User: The target is a Fido domain-containing protein from Oscillatoriales.

Target sequence: MAIFTTFLLTFNTFVDRLIALHHQHKQRNILPEIEAAWLHHRFTQIHPFQDGNGRLARCLASLIFIQAGWFPLAVTRDDRAVYIHASEQADRGDLSWLVKLFAKKALPTLLLYRL

Starting binder: MSEKIEELIQQLASNSGESPLEIVKKIFQEAQKQGLSMEEFKKELQEIAEESPDKGQKMFARLLLKILD

Predicted structure:
């Protein structure tokens, strides 16, 4: 049985839009917390699904975190108010709150062997 | 377990210079090419998350499972 085509089509269409911008950030040595916050914001702004967009945006940000050698991004219940405020500020054009939150979550995983 | 999917997850874990979004897209396309159901694909990812000796592979497999959830 094929993987669910609607999910794959929707996900890949919006990811294709973001791939070039992520590649540009990587070439410019943009800090990983800035890349992750930007990617999270752009995905939530585009809002490609009816729901689950926040979860998916956090997953995409976690891709950046793990590649940076950090633990996956964890927005906990205690972070919720700060995270919602930061997301609202990003929607108003101020990404700095989301970058600050993600920077606090940047926990190196030096015990993980990256090869 | 699909050798190709595991290889792509290894590329994702090794930070091979390709955008991680491109590699994730390739992983999903490979699962579709192989005709895996969503459940079969999740099972392969679960096996990697539980059994791989490489912590990077485990973390990315778990992340892919969250994306599919």
């Amino acid at each position: 049985m094929a993987i669910f085509t609607t999910f794959l089509l929707t996900f890949n269409t919006f990811v294709d839009r973001l791939i070039a911008l992520h590649h540009q950030h990587k070439q410019r040595n943009i800090l990983p917390e800035i890349e992750a916050a930007w990617l999270h914001h752009r995905f939530t702004q585009i809002h490609p699904f009816q729901d689950g967009n926040g979860r998916l945006a956090r997953c995409l940000a976690s891709l950046i975190f793990i590649q940076a050698g950090w633990f996956p991004l964890a927005v906990t219940r205690d972070d919720r108010a700060v995270y919602i405020h930061a997301s609202e500020q990003a929607d108003r054009g101020d990404l700095s709150w989301l970058v600050k939150l993600f920077a606090k979550k940047a926990l190196p995983t030096l015990l993980l062997y990256r090869l | 377990m699909s050798e190709k999917i595991e290889e792509l997850i290894q590329q994702l874990a090794s930070n091979s210079g390709e955008s991680p979004l491109e590699i994730v897209k390739k992983i999903f396309q490979e699962a579709q090419k192989q005709g895996l159901s969503m459940e079969e694909f999740k099972k392969e990812l679960q096996e990697i998350a539980e059994e791989s000796p490489d912590k990077g592979q485990k973390m990315f497999a778990r992340l892919l499972l969250k994306i599919l959830d």

Advisor: All structures and binding effects here are computed rather than measured, so they may be mistaken.

User: The first round mutates the binder's G to K at position 56, in helix 4, where glycine has no steady target contact. What is your best estimate of the effect on binding?

Advisor: It strengthens, by this estimate, and this becomes the parent sequence. K56 hydrogen bonds to the backbone of target Q67, probably helped by lysine's long reach.

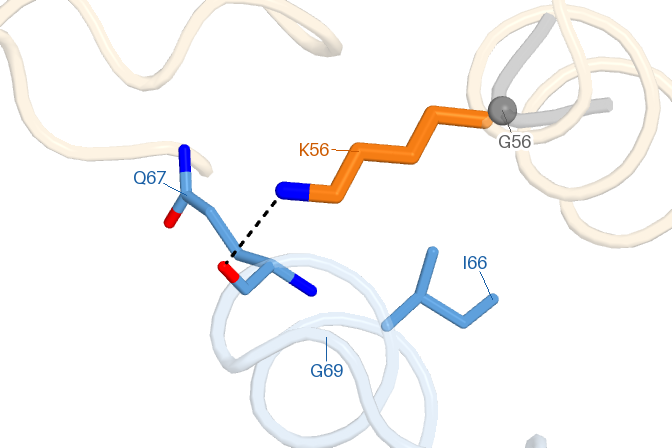
G to K at position 56 near target I66, Q67 and G69, with the old side chain gray, the new one orange and target residues blue. The close-ups each come from a single predicted structure, whose polar contacts are dashed; the text goes by what most predictions agree on, which may be fewer bonds.

User: Do K to P at position 55 and F to V at position 60 strengthen the binder's hold? K55 has no steady contact, while F60 rests against target L63, I66 and Q67.

Advisor: No, predicted binding gets weaker, so the parent stays. V60 keeps only target I66, and P55 makes no steady contact. Lost contact or proline straining helix 4 could be responsible.

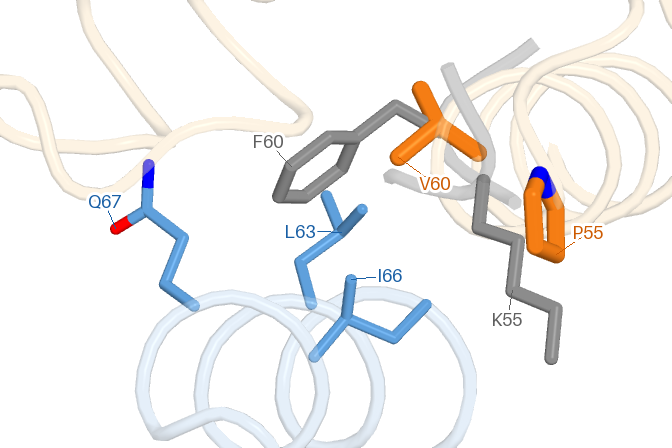
F to V at position 60 and K to P at position 55, with target L63, I66 and Q67.

User: Binder K56 bonds to target Q67, and K66 has a backbone hydrogen bond with target R55. True or false: with K to Y at position 56 and K to F at position 66, the binder holds less well.

Advisor: True, it is predicted to bind far less well, and both are dropped. Y56 meets target I66 and L111, and F66 meets target C59, but both hydrogen bonds disappear. The rings apparently fail to compensate, though either mutation could be responsible.

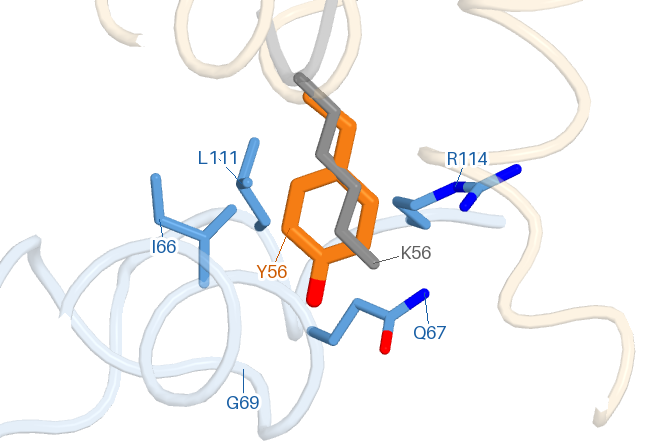
K to Y at position 56, with target I66, Q67, G69, L111 and R114.

User: How would you estimate P to V at position 20 with F to A at position 60? P20, in helix 2, touches target L63 and Q67; F60 touches target L63, I66 and Q67.

Advisor: Binding strengthens, by this estimate, and both join the parent sequence. V20 lies against target L63 and I64, while A60 only grazes the target. Binder L21 gains target L60, and binder E18 gains a backbone hydrogen bond with target Q67. The pair may let helix 2 settle better, but neither earns the credit alone.

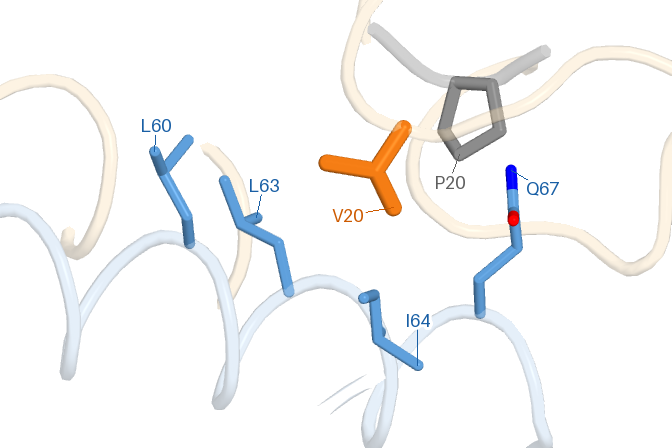
P to V at position 20, with target L60, L63, I64 and Q67.

User: Do L to T at position 63 and I to M at position 67 tighten the hold? In helix 4, binder L63 touches target C59, S62, L63 and I66, and binder I67 touches target C59.

Advisor: Yes, modelled binding strengthens, and both are carried forward. T63 keeps target C59 and L63. M67 reaches target F11, L56, C59 and L60 and makes a backbone hydrogen bond with target R55. Flexible methionine plausibly fills this hydrophobic patch better, although its effect is not isolated.

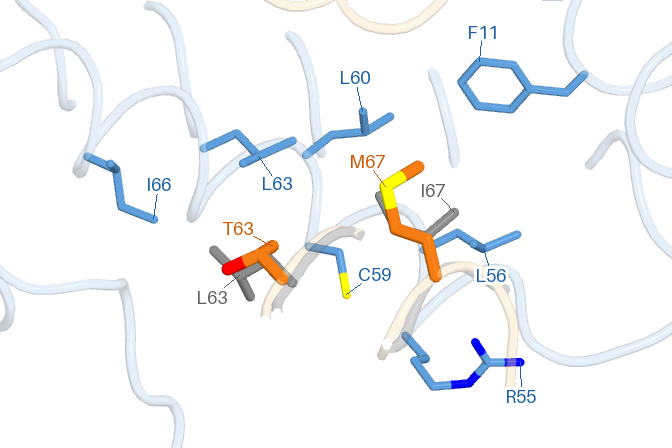
I to M at position 67 and L to T at position 63, with target F11, R55, L56, C59, L60 and L63.

User: Binder E6 has no steady contact, and K66 bonds with target R55. True or false: E to A at position 6 with K to E at position 66 weakens binding.

Advisor: False; predicted binding is about equal, so the parent stays. A6 remains off the interface. E66 keeps the backbone bond and leans on target R55 and C59, with no evident reward for its negative charge.

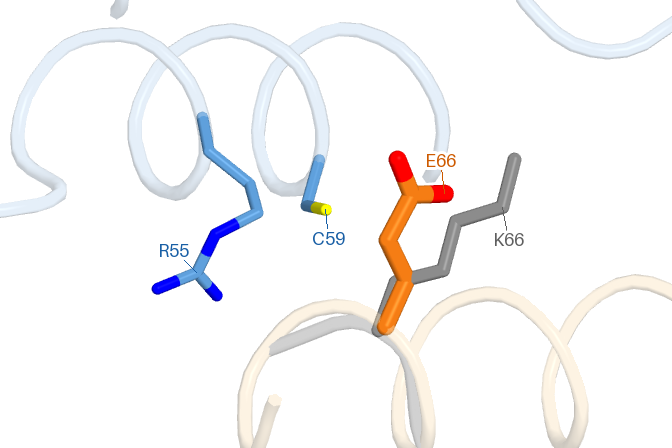
K to E at position 66, with target R55 and C59.

User: What is your estimate for Q to N at position 29 and K to E at position 43? Q29 grazes target N12, and K43 has no steady contact.

Advisor: Binding is preserved, by this estimate, and neither is kept. N29 hydrogen bonds to target N12, while E43 stays off the interface. An exposed bond may gain little over bonding to water.

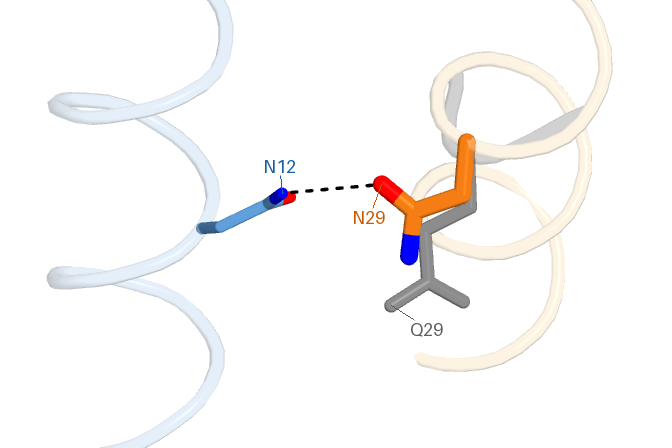
Q to N at position 29, with target N12.

User: Does N to G at position 15 strengthen binding? This loop asparagine only brushes target Q67.

Advisor: No, predicted binding stays roughly level, leaving the parent unchanged. G15 also brushes target Q67. Binder S14 and E18 lose their bonds to that residue while binder K56 regains one, perhaps an even trade.

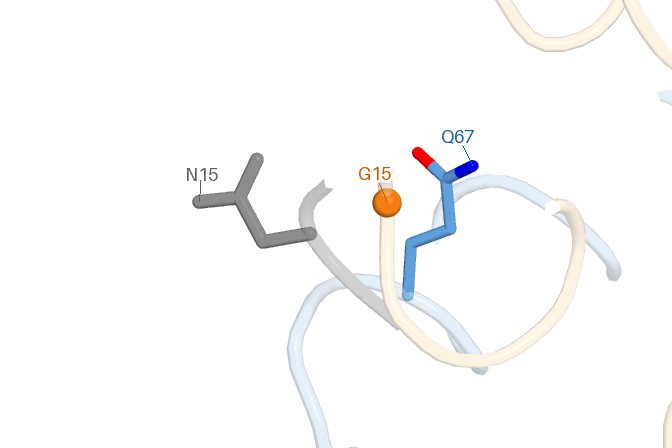
N to G at position 15, with target Q67.

User: True or false: K to E at position 66 alone, where lysine has the backbone bond with target R55, weakens binding.

Advisor: False; it is expected to bind just as well, and the parent stays. E66 retains the bond and touches target C59. A backbone interaction can plausibly survive either charge.

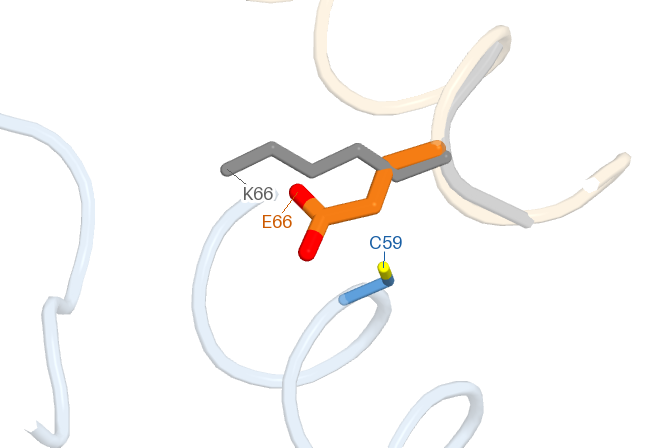
K to E at position 66, with target C59.

User: How do you estimate Q to D at position 32 with A to V at position 60? Q32 touches target L8, and A60 skims target L63 and I66.

Advisor: They preserve binding, by this estimate, and are not adopted. D32 still touches target L8, and V60 meets target L63. Valine seems tolerable here, which casts some suspicion on the proline it was paired with earlier.

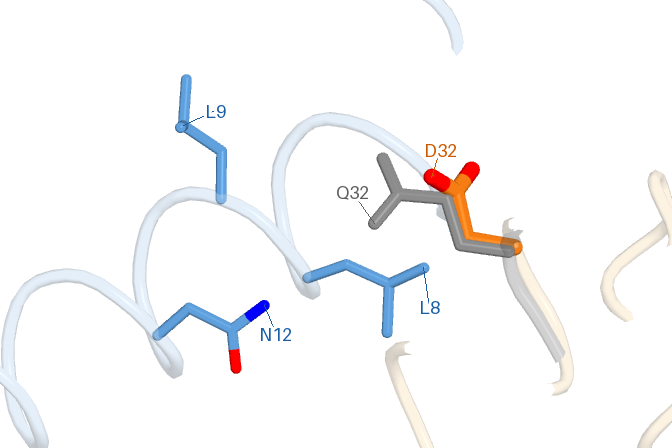
Q to D at position 32, with target L8, L9 and N12.

User: Do M to F at position 38 and A to I at position 60 improve the hold? M38, in helix 3, touches target F4, and A60 skims target L63 and I66.

Advisor: No, computed binding hardly moves, so the parent stands. F38 keeps target F4, and I60 sits against target L63 and I66. Extra hydrophobic bulk at these sites appears to add little.

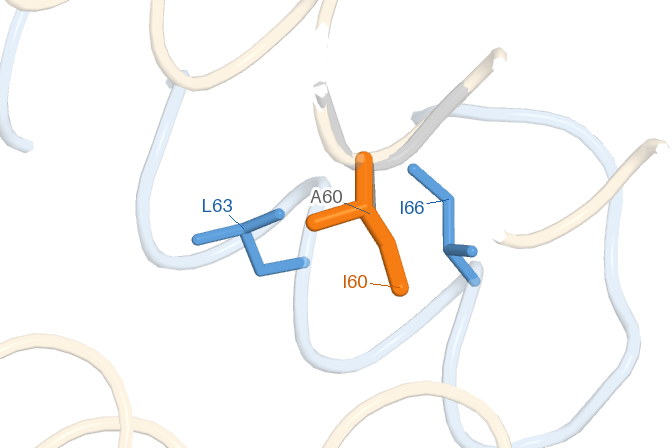
A to I at position 60, with target L63 and I66.

User: Binder L12, in helix 1, touches target L63 and has a backbone bond with target Q67; loop residue G17 has one with target K26. True or false: L to P at position 12 with G to N at position 17 weakens binding.

Advisor: True, predicted binding is much weaker, and both are discarded. Neither new residue makes steady contact, and binder S14 and E18 lose their bonds to target Q67. Proline may distort the helix, or the loop may need glycine's flexibility.

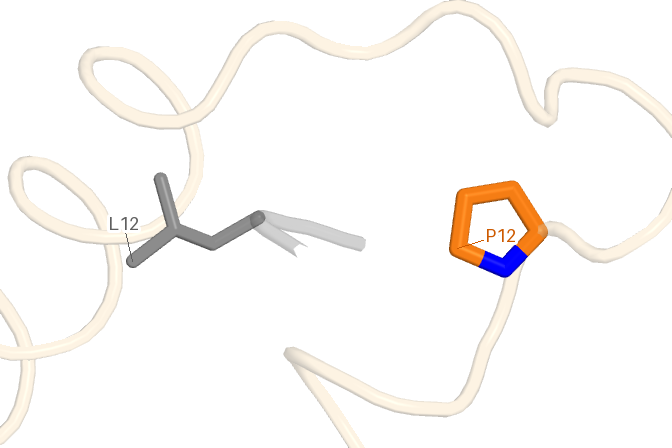
L to P at position 12, with the old binder laid onto the new pose and no target residue close enough to draw.

User: What is your estimate for S to H at position 14 and K to H at position 25? S14 has a backbone bond with target Q67, and K25 forms a salt bridge with target D16.

Advisor: Binding is preserved, by this estimate, and the parent stays. H14 keeps the backbone bond. H25 touches target N12 and V15 and hydrogen bonds to the former, possibly offsetting the lost bridge.

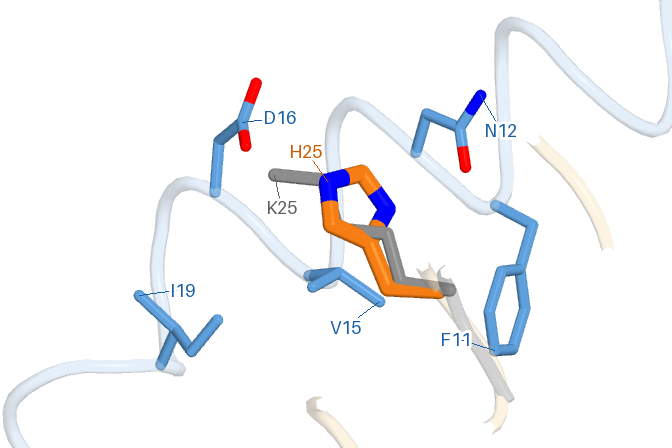
K to H at position 25, with target F11, N12, V15, D16 and I19.

User: Does L to M at position 12 strengthen binding? The leucine contacts target L63 and Q67.

Advisor: No, modelled binding stays about where it is, so leucine remains. M12 keeps both interactions, probably because it is similarly hydrophobic and suits a helix.

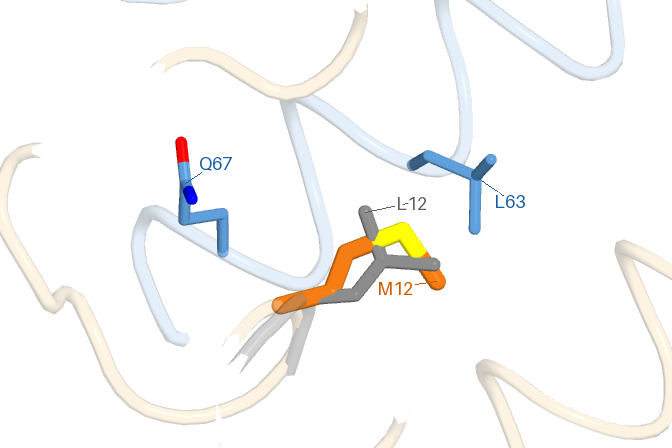
L to M at position 12, with target L63 and Q67.

User: Binder L12 contacts target L63 and Q67, and binder L68 touches target F7. True or false: L to R at position 12 with L to I at position 68 weakens binding.

Advisor: True, the predicted loss is large, and neither is kept. R12 has no steady contact, and I68 leaves target F7, merely grazing target R55. Binder S14 and E18 again lose target Q67. This suggests position 12 needs a helix-friendly hydrophobic residue, though I68 may share the blame.

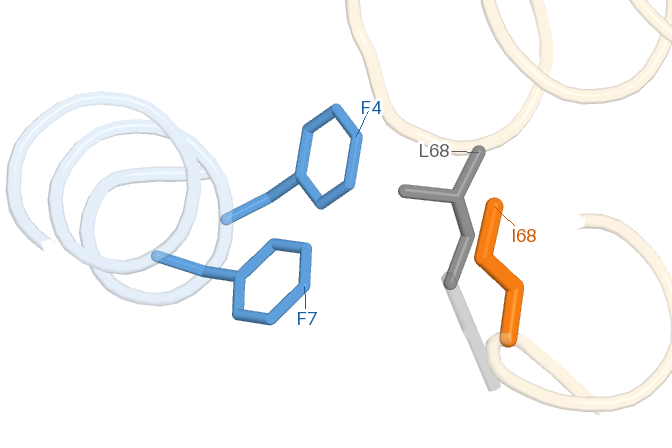
L to I at position 68, with target F4 and F7.

User: How would you estimate S to T at position 19 with K to E at position 25? S19 touches and hydrogen bonds to target H22, and K25 pairs with target D16.

Advisor: They preserve binding, by this estimate, and the parent is unchanged. T19 touches target H22 without the bond. E25 lies against target N12 and V15, close to the like charge of target D16, so the salt bridge seems dispensable.

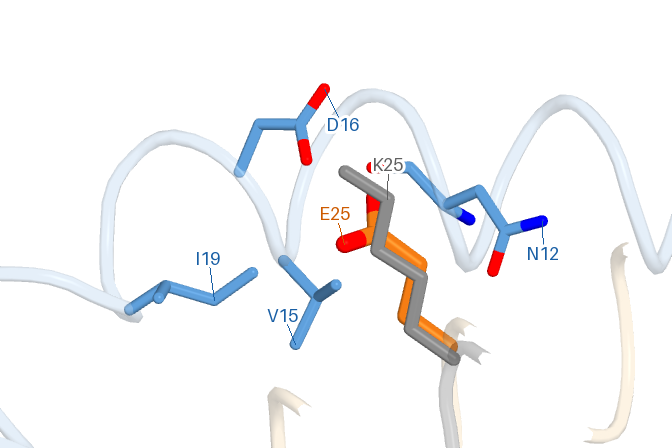
K to E at position 25, with target N12, V15, D16 and I19.

User: Do S to G at position 19 and T to I at position 63 strengthen binding? S19 bonds to target H22, and T63 touches target C59 and L63.

Advisor: No, predicted binding is about the same, and neither is adopted. G19 leaves target H22 and only brushes target K26 and Q67, while I63 adds target S62 and I66. The changes may cancel, or both may matter little.

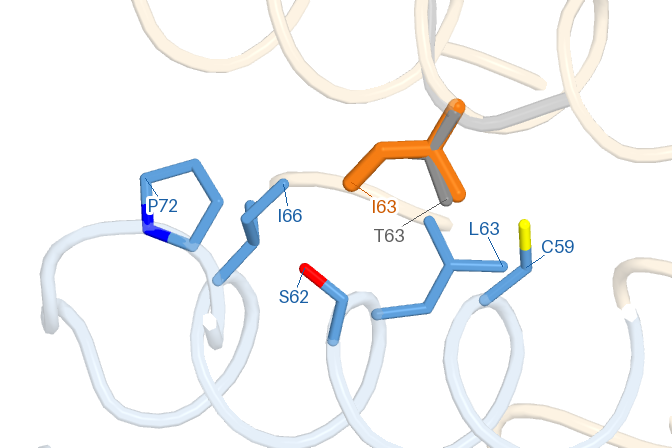
T to I at position 63, with target C59, S62, L63, I66 and P72.

User: Binder F28 lies against target F7, L8 and F11, and K56 now only skims target I66, Q67 and G69. True or false: F to I at position 28 with K to E at position 56 weakens binding.

Advisor: True, it is predicted to bind less well, so the parent stays. I28 keeps the same partners and E56 skims target I66, but binder M67 loses target F11 and binder L12 loses its bond with target Q67. A smaller residue may loosen the hydrophobic cluster, or losing lysine may matter.

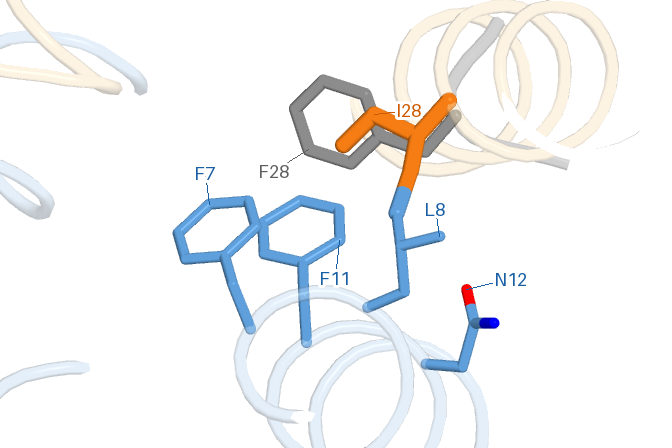
F to I at position 28, with target F7, L8, F11 and N12.

User: What is your estimate for M to Q at position 38 and D to L at position 69? M38 touches target F4, and D69, at the binder's end, grazes target R55.

Advisor: Binding is preserved, by this estimate, and neither is kept. Q38 still touches target F4, and L69 rests on target R55. Both positions seem tolerant of changed polarity.

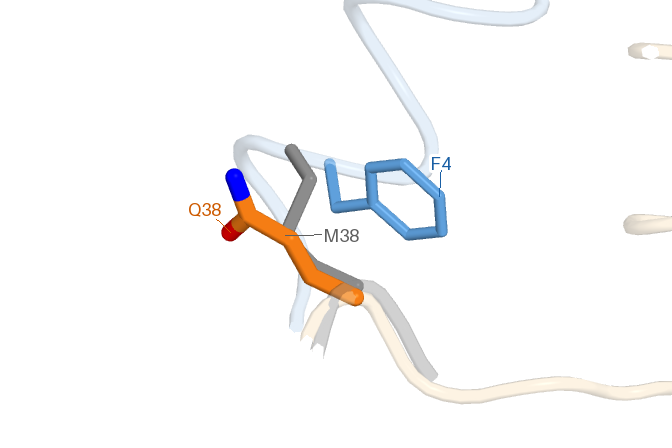
M to Q at position 38, with target F4.

User: Which design is best overall, and what does this target want?

Advisor: The parent sequence from round five is predicted to bind far better than the start, with a confidently modelled interface. It carries P to V at position 20, G to K at position 56, F to A at position 60, L to T at position 63 and I to M at position 67.

Final binder: MSEKIEELIQQLASNSGESVLEIVKKIFQEAQKQGLSMEEFKKELQEIAEESPDKKQKMAARTLLKMLD

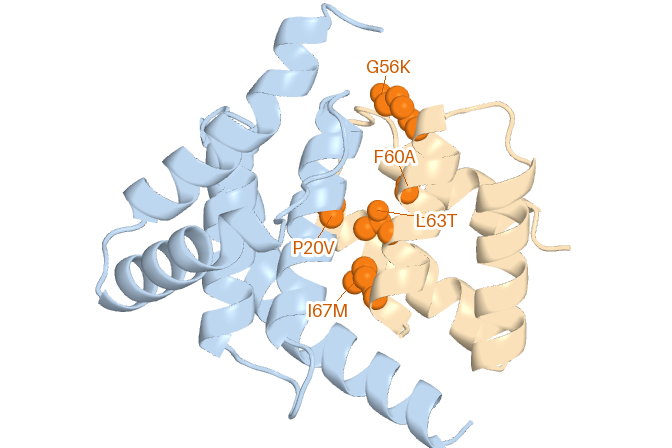
The final complex, with the target pale blue, the binder pale orange and side chains that differ from the start as orange spheres.

The predictions favor hydrophobic side chains against the target's helical face: binder V20 on target L63 and I64, binder L21 on target L18, L39 and L60, binder F28 on target F7, L8 and F11, and binder M67 on target F11, L56, C59 and L60. They also favor leucine or methionine at binder position 12, lysine at 56 and a loop whose backbone bonds with target Q67 and K26. Binder positions 19, 25, 38, 60 and 63 accept some variety, and 66 accepts either charge.

The predictions disfavor proline or arginine at binder position 12, and aromatic residues at 56 and 66 together. They also suggest caution with proline at 55, glutamate at 56 and replacements for binder G17, F28 or L68. Each of these warnings comes from paired mutations, so individual blame is uncertain.